A phenylalanine in a loop of the target, flanked by acidic residues, is the most distinctive feature of this site, which also takes in nearby strands and a helix. The target is a polyketide cyclase/dehydrase from Thermobispora bispora, and the binder is a nanobody of 123 residues. All structures and binding outcomes here are predictions drawn from modeled complexes, not measurements.

Target sequence: MTEFERSRRMAAPAERVFEEACDVSHLENWIPRELHVREERAPVVSVHDDFTGEDTLAQIRTEPERLRMEWGTPGNGAYHGWLQVASVDDGNSDVTVHLSFGDEAHTPPAEVVESIMMYSLDRLAQRVGRAA

Starting nanobody: QVQLQESGGGLVQAGGSLRLSCAASGQTEKASIFGWFRQAPGKEREFVALIFWYGDPPYYADSVQGRFTISRDNAETTVYLQMNSLKPEDTAVYYCAALGVFIHGGHFFYEYWGQGTQVTVSS

The two are predicted to dock like this:
């Protein structure tokens, strides 16, 4: 099992950051552009990937009181992730993202995974820092 | 079937410049992320730069920040790496990659790699 974890400071209150990160209708604002997410029935969403042309069902679970979201494969644990928001002080918070790739999964090179994680967190930071 | 083709490598003296190109075809034309990576003899492959479809700011490795510029021609699906102020430490095979990130279960990262182009910087 290969795991990656990255954190980013956000210039916004934790509840604001969690709402932007974890509302299904806002996911396209910071996840890769070829992915289009639609809610089917909680916790199930459908994901269309423009690159492969495939539609896939996935699970996304949120715990708003804990400011936490988890997602991934149900079966063999080939892919799993979570996002956690923590308040730092008045007006600042930290977002941590964790990704797990099971032993049977294709694991991309570490530098690819880490760069994409930081890019996605930076997009989220831009969204919440500009929020009207 | 070739989906990514690098070109532009060669021999250059320290302080010189080179421009690498990566032509995408087929499935890779639609990739949301393109990257350049490099591998020197006896070392692990390392990240150089990423560029994103929507023109968000690129990300660079610390070792090349300010010297290298990644750019993309969306009309021709070509990605470029402009390398200035080259140092002997930049000597490596440079690889272009077309990348995607999947957030949900059942699917993995997908990646396509070119064959690489040699860059040699002499002192």
């Amino acid at each position: 099992m290969t795991e990656f974890e990255r954190s980013r400071r956000m210039a916004a209150p934790a509840e604001r950051v969690f709402e932007e990160a974890c509302d299904v209708s806002h996911l396209e604002n910071w996840i890769p552009r070829e992915l289009h997410v639609r809610e089917e029935r909680a916790p199930v969403v459908s994901v269309h990937d423009d690159f492969t042309g495939e539609d896939t069902l996935a699970q996304i679970r949120t715990e708003p009181e804990r400011l936490r979201m988890e997602w991934g494969t149900p079966g063999n644990g080939a892919y799993h992730g979570w996002l956690q928001v923590a308040s730092v002080d008045d007006g600042n918070s930290d977002v941590t993202v964790h990704l797990s790739f099971g032993d049977e999964a294709h694991t991309p090179p570490a530098e690819v995974v880490e760069s994409i994680m930081m890019y996605s967190l930076d997009r989220l930071a831009q969204r919440v820092g500009r929020a009207a | 079937q070739v989906q990514l083709q690098e070109s532009g490598g060669g021999l250059v003296q320290a302080g010189g410049s080179l421009r690498l190109s990566c032509a995408a075809s087929g499935q890779t034309e639609k990739a949301s992320i393109f990257g350049w990576f490099r591998q020197a003899p006896g070392k692990e492959r390392e990240f150089v730069a990423l560029i994103f479809w929507y023109g968000d700011p690129p990300y660079y490795a610390d070792s090349v920040q300010g010297r290298f510029t990644i750019s993309r021609d969306n009309a021709e699906t070509t990605v470029y790496l402009q390398m200035n102020s080259l140092k002997p430490e930049d000597t490596a095979v440079y690889y272009c990659a077309a990348l995607g990130v999947f957030i949900h279960g059942g699917h993995f990262f997908y990646e396509y790699w070119g064959q690489g182009t040699q860059v040699t910087v002499s002192s």

Numbering runs sequentially along each chain and follows no antibody scheme. The loop phenylalanine is target Phe51. Each mutant is made from the parent, the best design at that point, and is compared with it.

## Mutant 1: F102Y

The F102Y mutant is predicted to gain affinity and becomes the parent. In the binder's CDR3, Phe102 packs against target Leu35 and Val47, whereas Tyr102 lies against Asp49, Phe51 and Thr52. A hydroxyl-bearing ring plausibly suits this more polar patch. The pose also shifts, adding hydrogen bonds from the backbone of binder Ile103 to target Thr56 and from binder His104 to target Glu54.

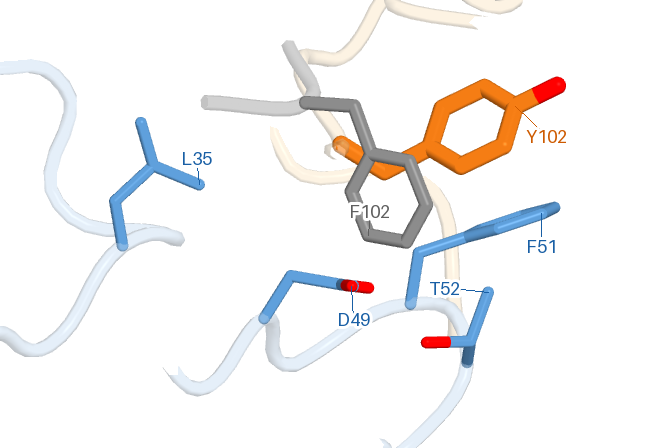
F102Y near target Leu35, Asp49, Phe51 and Thr52, with the old binder laid onto the new pose, the old side chain gray, the new one orange and target residues blue. The close-ups each come from a single predicted structure, whose polar contacts are dashed; a bond that most other predictions lack is treated as absent in the text.

## Mutant 2: Y54K and Y102E

Introduced into the parent, Y54K and Y102E produce a predicted loss in binding, and no reliable pose emerges. The parent's Tyr54, in CDR2, contacts target Arg33 and Glu34 and hydrogen bonds to Asp50. Both changes remove a contacting ring, and Glu102 would bring negative charge near target Asp49. Either could be responsible.

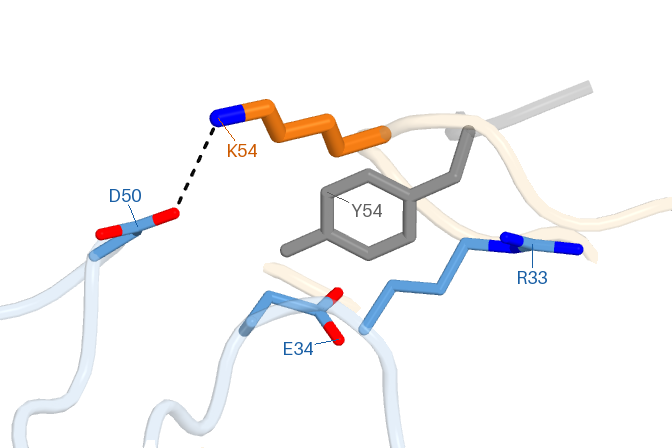
Y54K with target Arg33, Glu34 and Asp50.

## Mutant 3: F109R

According to the model, F109R sharply decreases binding. Binder Phe109, in CDR3, sits against target Phe101, Pro108 and Val113. Arginine probably fits poorly among these nonpolar side chains, which offer its charge no partner, and the mutant cannot be placed with confidence.

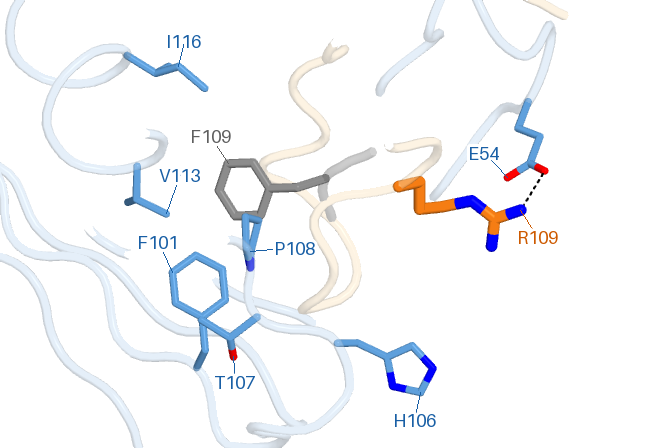
F109R with target residues including Phe101, Pro108 and Val113.

## Mutant 4: F109R and E111D

Together, F109R and E111D amount to a large downgrade in predicted binding, with an uncertain pose. The parent's Glu111, in CDR3, hydrogen bonds to target His106 and touches Pro108, and the shorter aspartate may not reach as far. F109R alone already causes a large loss, so little can be said about E111D.

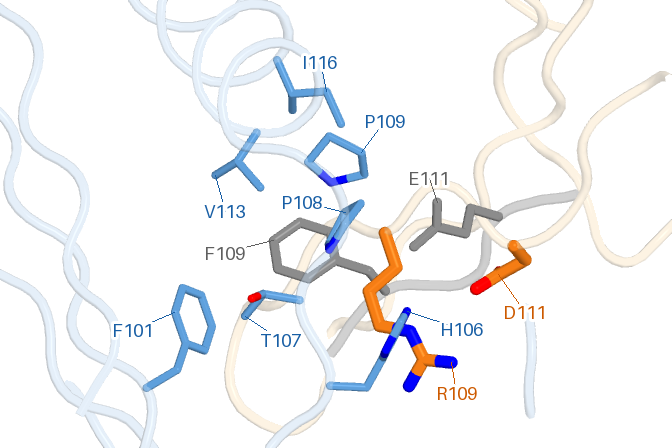
F109R and E111D laid onto the parent's pose, with target Phe101, His106, Pro108 and Val113.

## Mutant 5: D56I

For D56I, the predicted outcome is a large loss of affinity. Binder Asp56, in CDR2, forms a salt bridge with target Arg33 and a hydrogen bond with Tyr119. Isoleucine can make neither, which likely explains why the model finds no dependable pose.

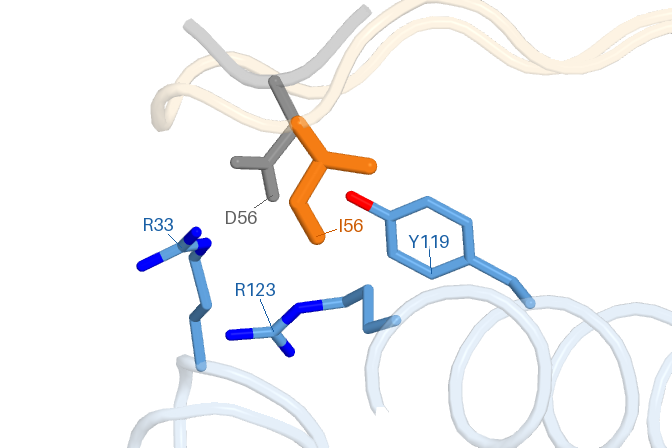
D56I laid onto the parent's pose, with target Arg33, Tyr119 and Arg123.

## Mutant 6: F109G and E111S

Predicted binding is impaired under F109G and E111S, and the pose is unresolved. Glycine removes the binder ring that rests on target Phe101, Pro108 and Val113, while serine may be too short to reach target His106. The two effects cannot be separated.

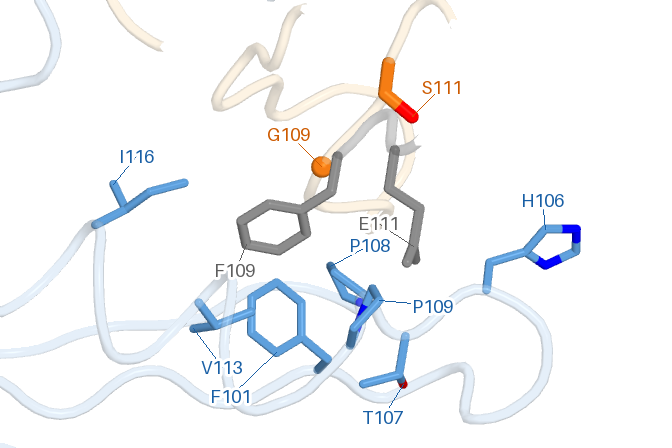
F109G and E111S with target Phe101, His106, Pro108 and Val113.

## Mutant 7: F109E

The F109E mutant is expected to lose affinity, and its placement is uncertain. Negative charge, like positive charge, falls short of phenylalanine at this binder position. The target patch around Phe101 and Val113 appears to prefer a nonpolar partner.

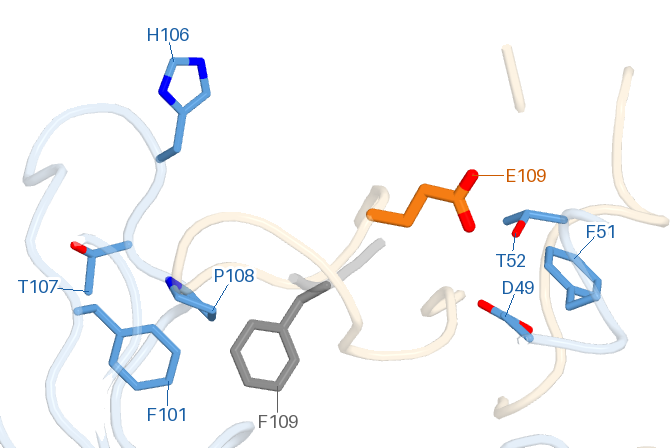
F109E with target residues including Phe101, His106 and Pro108.

## Mutant 8: F109W

Introduced into the parent, F109W produces essentially no net change in predicted binding, and the parent is retained. Binder Trp109 keeps target Pro108 and Val113 and trades Phe101 for Val112 and Ile116. Meanwhile, binder Val101 leaves target Ile116, and binder Glu111 leaves target Pro108. The larger ring seems to redistribute the packing without improving it.

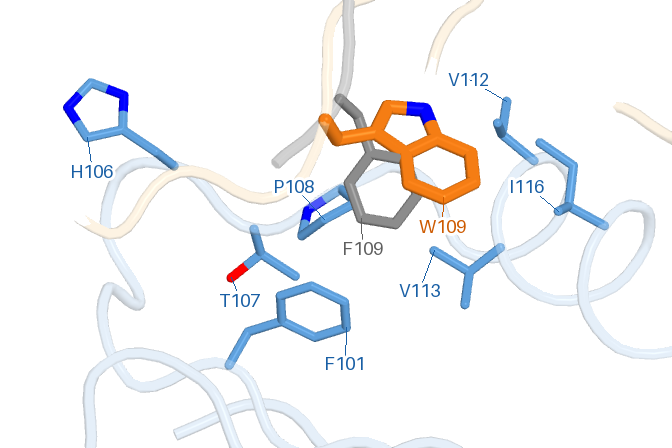
F109W with target Phe101, Pro108, Val112, Val113 and Ile116.

## Mutant 9: S32L and G106A

According to the model, S32L and G106A decrease binding. Binder Ser32, in CDR1, hydrogen bonds to target Glu34, and binder Gly106, in CDR3, only grazes target Ala105. Neither replacement holds a lasting contact. The pose shifts, and although binder Asp56 gains a salt bridge to target Arg123, binder Ile103 loses its backbone bond to target Thr56. Removing the serine hydroxyl is a plausible cause, but that change is not tested alone.

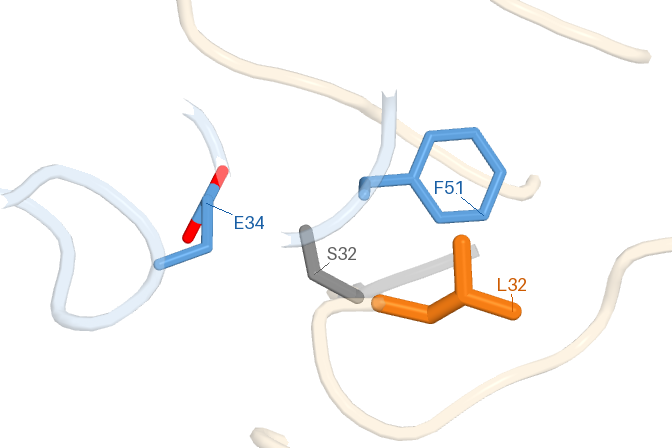
S32L with target Glu34 and Phe51.

## Mutant 10: D56W and I103Y

The pairing of D56W and I103Y is a major downgrade to predicted binding and yields no trustworthy pose. Tryptophan cannot form the binder's salt bridge to target Arg33. Tyrosine may also crowd target Thr56, against which binder Ile103 rests, although the loss of Asp56 could suffice.

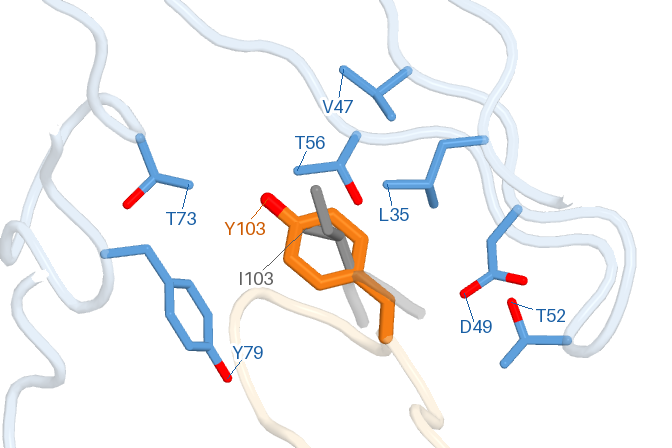
I103Y with target residues including Leu35, Val47, Thr56 and Thr73.

## Mutant 11: H104K and F109Y

For H104K with F109Y, the prediction is a loss of affinity, without a settled pose. The first change replaces the CDR3 histidine that hydrogen bonds to target Glu54. The second brings a hydroxyl toward the nonpolar target patch at Phe101 and Val113. Both look chemically modest, and neither can be singled out.

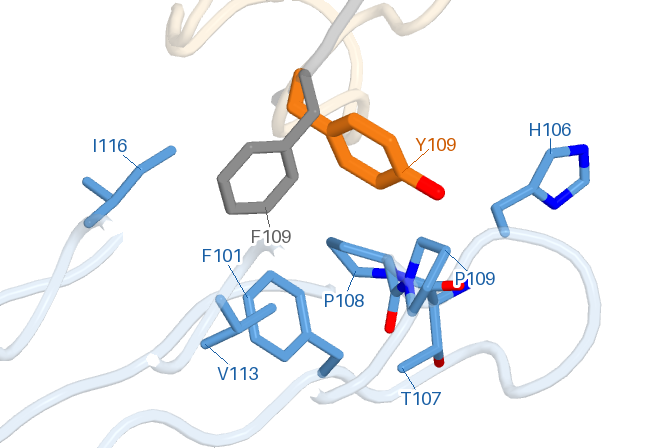
F109Y with target residues including Phe101, Pro108 and Val113.

## Mutant 12: G55K

Predicted binding is greatly improved under G55K, and this mutant becomes the parent, carrying F102Y with it. Neither glycine nor lysine at this CDR2 position touches the target consistently, so direct contacts do not explain the gain. New packing appears in CDR3 instead: binder His107 on target His106, binder Phe109 on target Ile116, and binder Glu111 on target Pro109. An indirect effect on loop shape is possible.

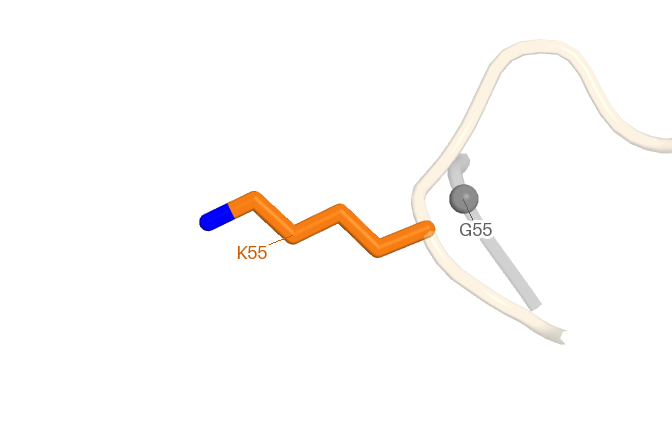
G55K, with no target residue close enough to be drawn.

## Mutant 13: D56G and E111S

The mutant with D56G and E111S is predicted to lose much of the parent's affinity. Binder Gly56 has no salt bridge to target Arg33 and only brushes Tyr119. Binder Ser111 gives up target Pro108 and Pro109 for a marginal contact with Phe51. The pose moves, with CDR1 gaining contacts while framework Phe37 and Arg45 of the binder separate from target Glu111. The result fits a role for binder Asp56 without isolating it.

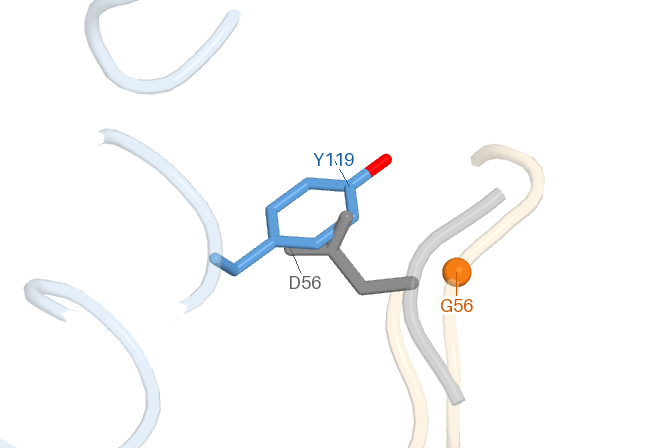
D56G with target Tyr119, the old binder laid onto the new pose.

## Mutant 14: V101N and F109L

Introduced into the parent, V101N and F109L produce a large loss in modeled binding. Binder Val101, in CDR3, packs against target Pro32, Leu35 and Ile116. Asparagine keeps Pro32 and adds a hydrogen bond to Glu34, but leaves the other two. Binder Leu109 makes no persistent contact, and the pose shifts. The new bond apparently cannot offset the nonpolar packing lost at both positions.

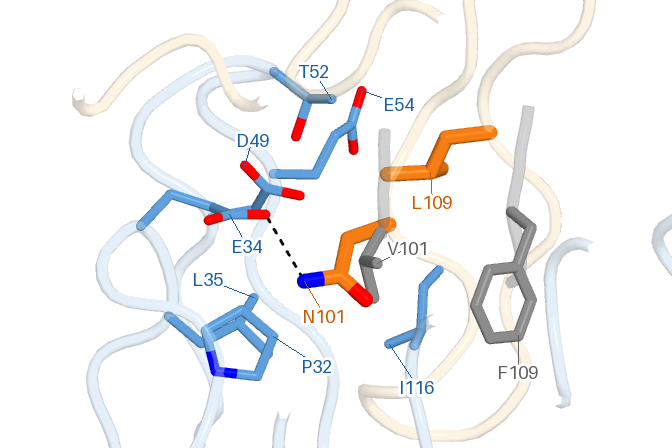
V101N and F109L with target residues including Pro32, Glu34, Leu35 and Ile116.

## Mutant 15: Y102G

According to the model, Y102G decreases binding. Binder Tyr102 covers target Asp49, Phe51 and Thr52, whereas glycine only skims Leu35 and Asp49. Neighboring binder Val101 gains a backbone hydrogen bond to target Glu34 but loses Ile116. The ring probably both supplies contact surface and steadies CDR3.

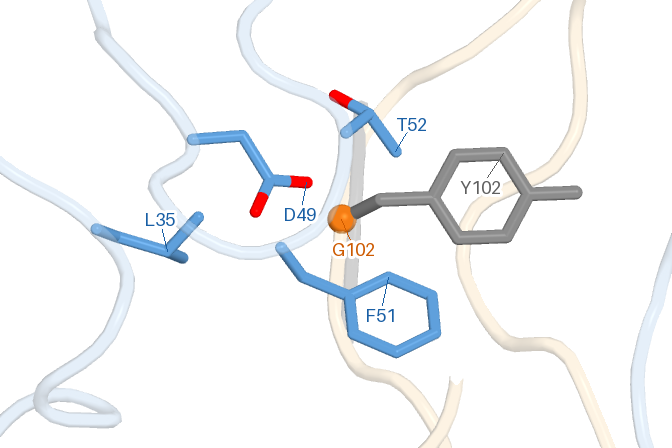
Y102G with target Leu35, Asp49, Phe51 and Thr52.

## Mutant 16: F109W

In the parent carrying G55K, F109W is a large downgrade to predicted binding, with no convincing pose. The same change is neutral in mutant 8. Binder Phe109 now also contacts target Ile116, so a snugger fit may leave no room for tryptophan.

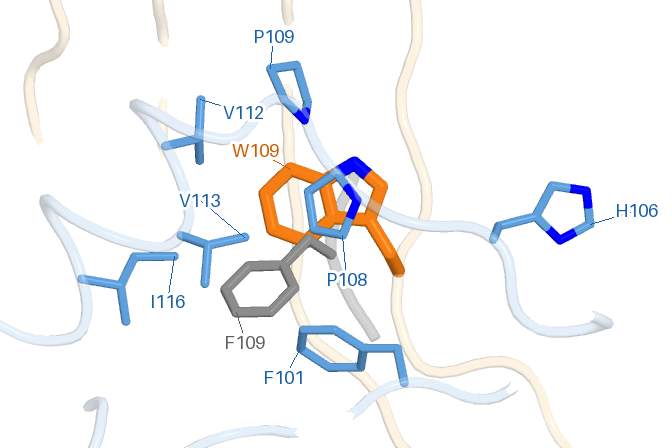
F109W with target residues including Phe101, Pro108, Val113 and Ile116.

## Mutant 17: K30Q and D56S

For K30Q with D56S, the computed outcome is a large loss of affinity, and the pose is undetermined. The parent's Lys30, in CDR1, lies against target Phe51. Serine at binder position 56 is polar but lacks the charge to pair with target Arg33. This agrees with the other Asp56 replacements, though K30Q may contribute.

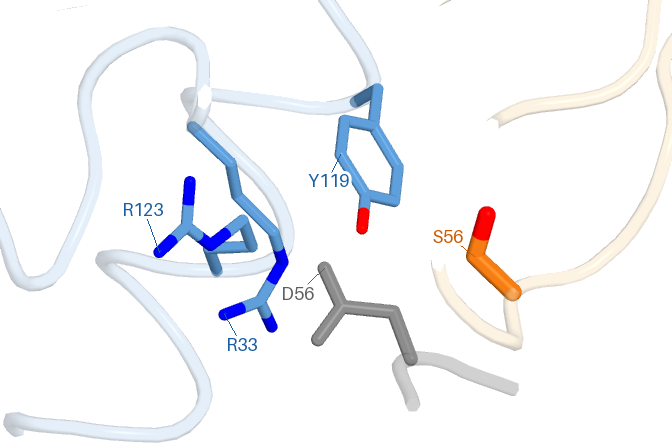
D56S with target Arg33, Tyr119 and Arg123.

## Mutant 18: I103L and G105Q

Predicted binding is improved under I103L and G105Q, and both are carried forward. Binder Leu103 keeps the packing and backbone hydrogen bond at target Thr56, and exchanges Leu35 for Val47 and Thr73. Binder position 105, also in CDR3, has no stable contact before or after. Binder Gln27 and Lys30 gain hydrogen bonds to the backbone of target Phe51, while framework contacts with target Glu111 and Val112 are lost. Leucine's branching may suit the strand surface better, but the credit belongs to the pair.

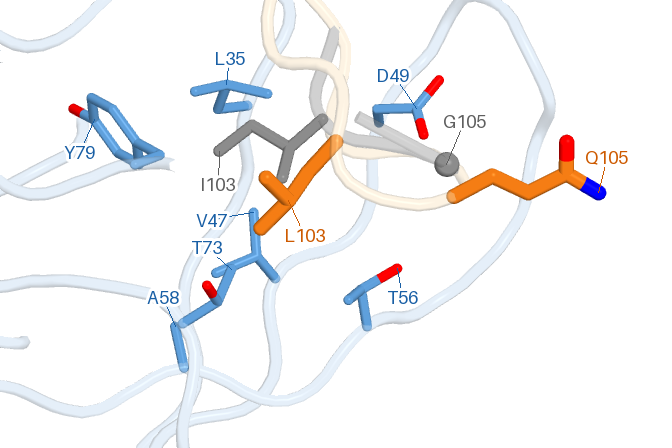
I103L and G105Q with target residues including Leu35, Val47, Thr56 and Thr73.

## What the target favors

The best design is mutant 18, which combines G55K, F102Y, I103L and G105Q. It is predicted to bind far better than the starting nanobody, and its interface is modeled with confidence.

Final nanobody: QVQLQESGGGLVQAGGSLRLSCAASGQTEKASIFGWFRQAPGKEREFVALIFWYKDPPYYADSVQGRFTISRDNAETTVYLQMNSLKPEDTAVYYCAALGVYLHQGHFFYEYWGQGTQVTVSS

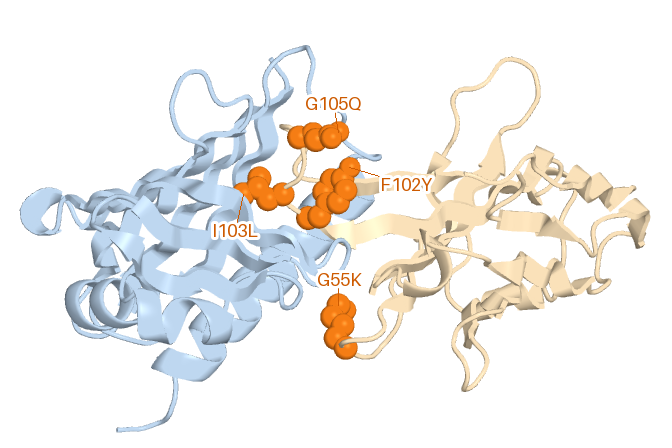
The final complex, with the target pale blue, the binder pale orange and the side chains that differ from the start as orange spheres.

The predictions favor phenylalanine at binder position 109, against target Phe101, Pro108, Val113 and Ile116. No replacement improves on it: both charges do worse, and tryptophan is at best neutral. Nonpolar binder residues Val101 and Phe108 extend this packing to target Leu35.

At the target's Phe51 loop, the models favor tyrosine at binder position 102 over phenylalanine or glycine. Binder Gln27, Lys30, Tyr110 and Tyr112 also surround that target ring. Nearby, the best design has an aliphatic residue at binder position 103, with its backbone bonded to target Thr56, and hydrogen bonds from binder Ser32 and His104 to target Glu34 and Glu54, respectively.

In CDR2, the predictions favor lysine over glycine at position 55 and aspartate at 56, although the reasons are less certain. In the final model, binder Lys55 packs against target Tyr119, and Asp56 no longer shows its earlier contacts. Every mutant lacking Asp56 is nonetheless predicted to bind far worse than its parent. Overall, the predictions argue against replacing that aspartate, stripping rings from the interface, or putting charge into the nonpolar patch around target Phe101.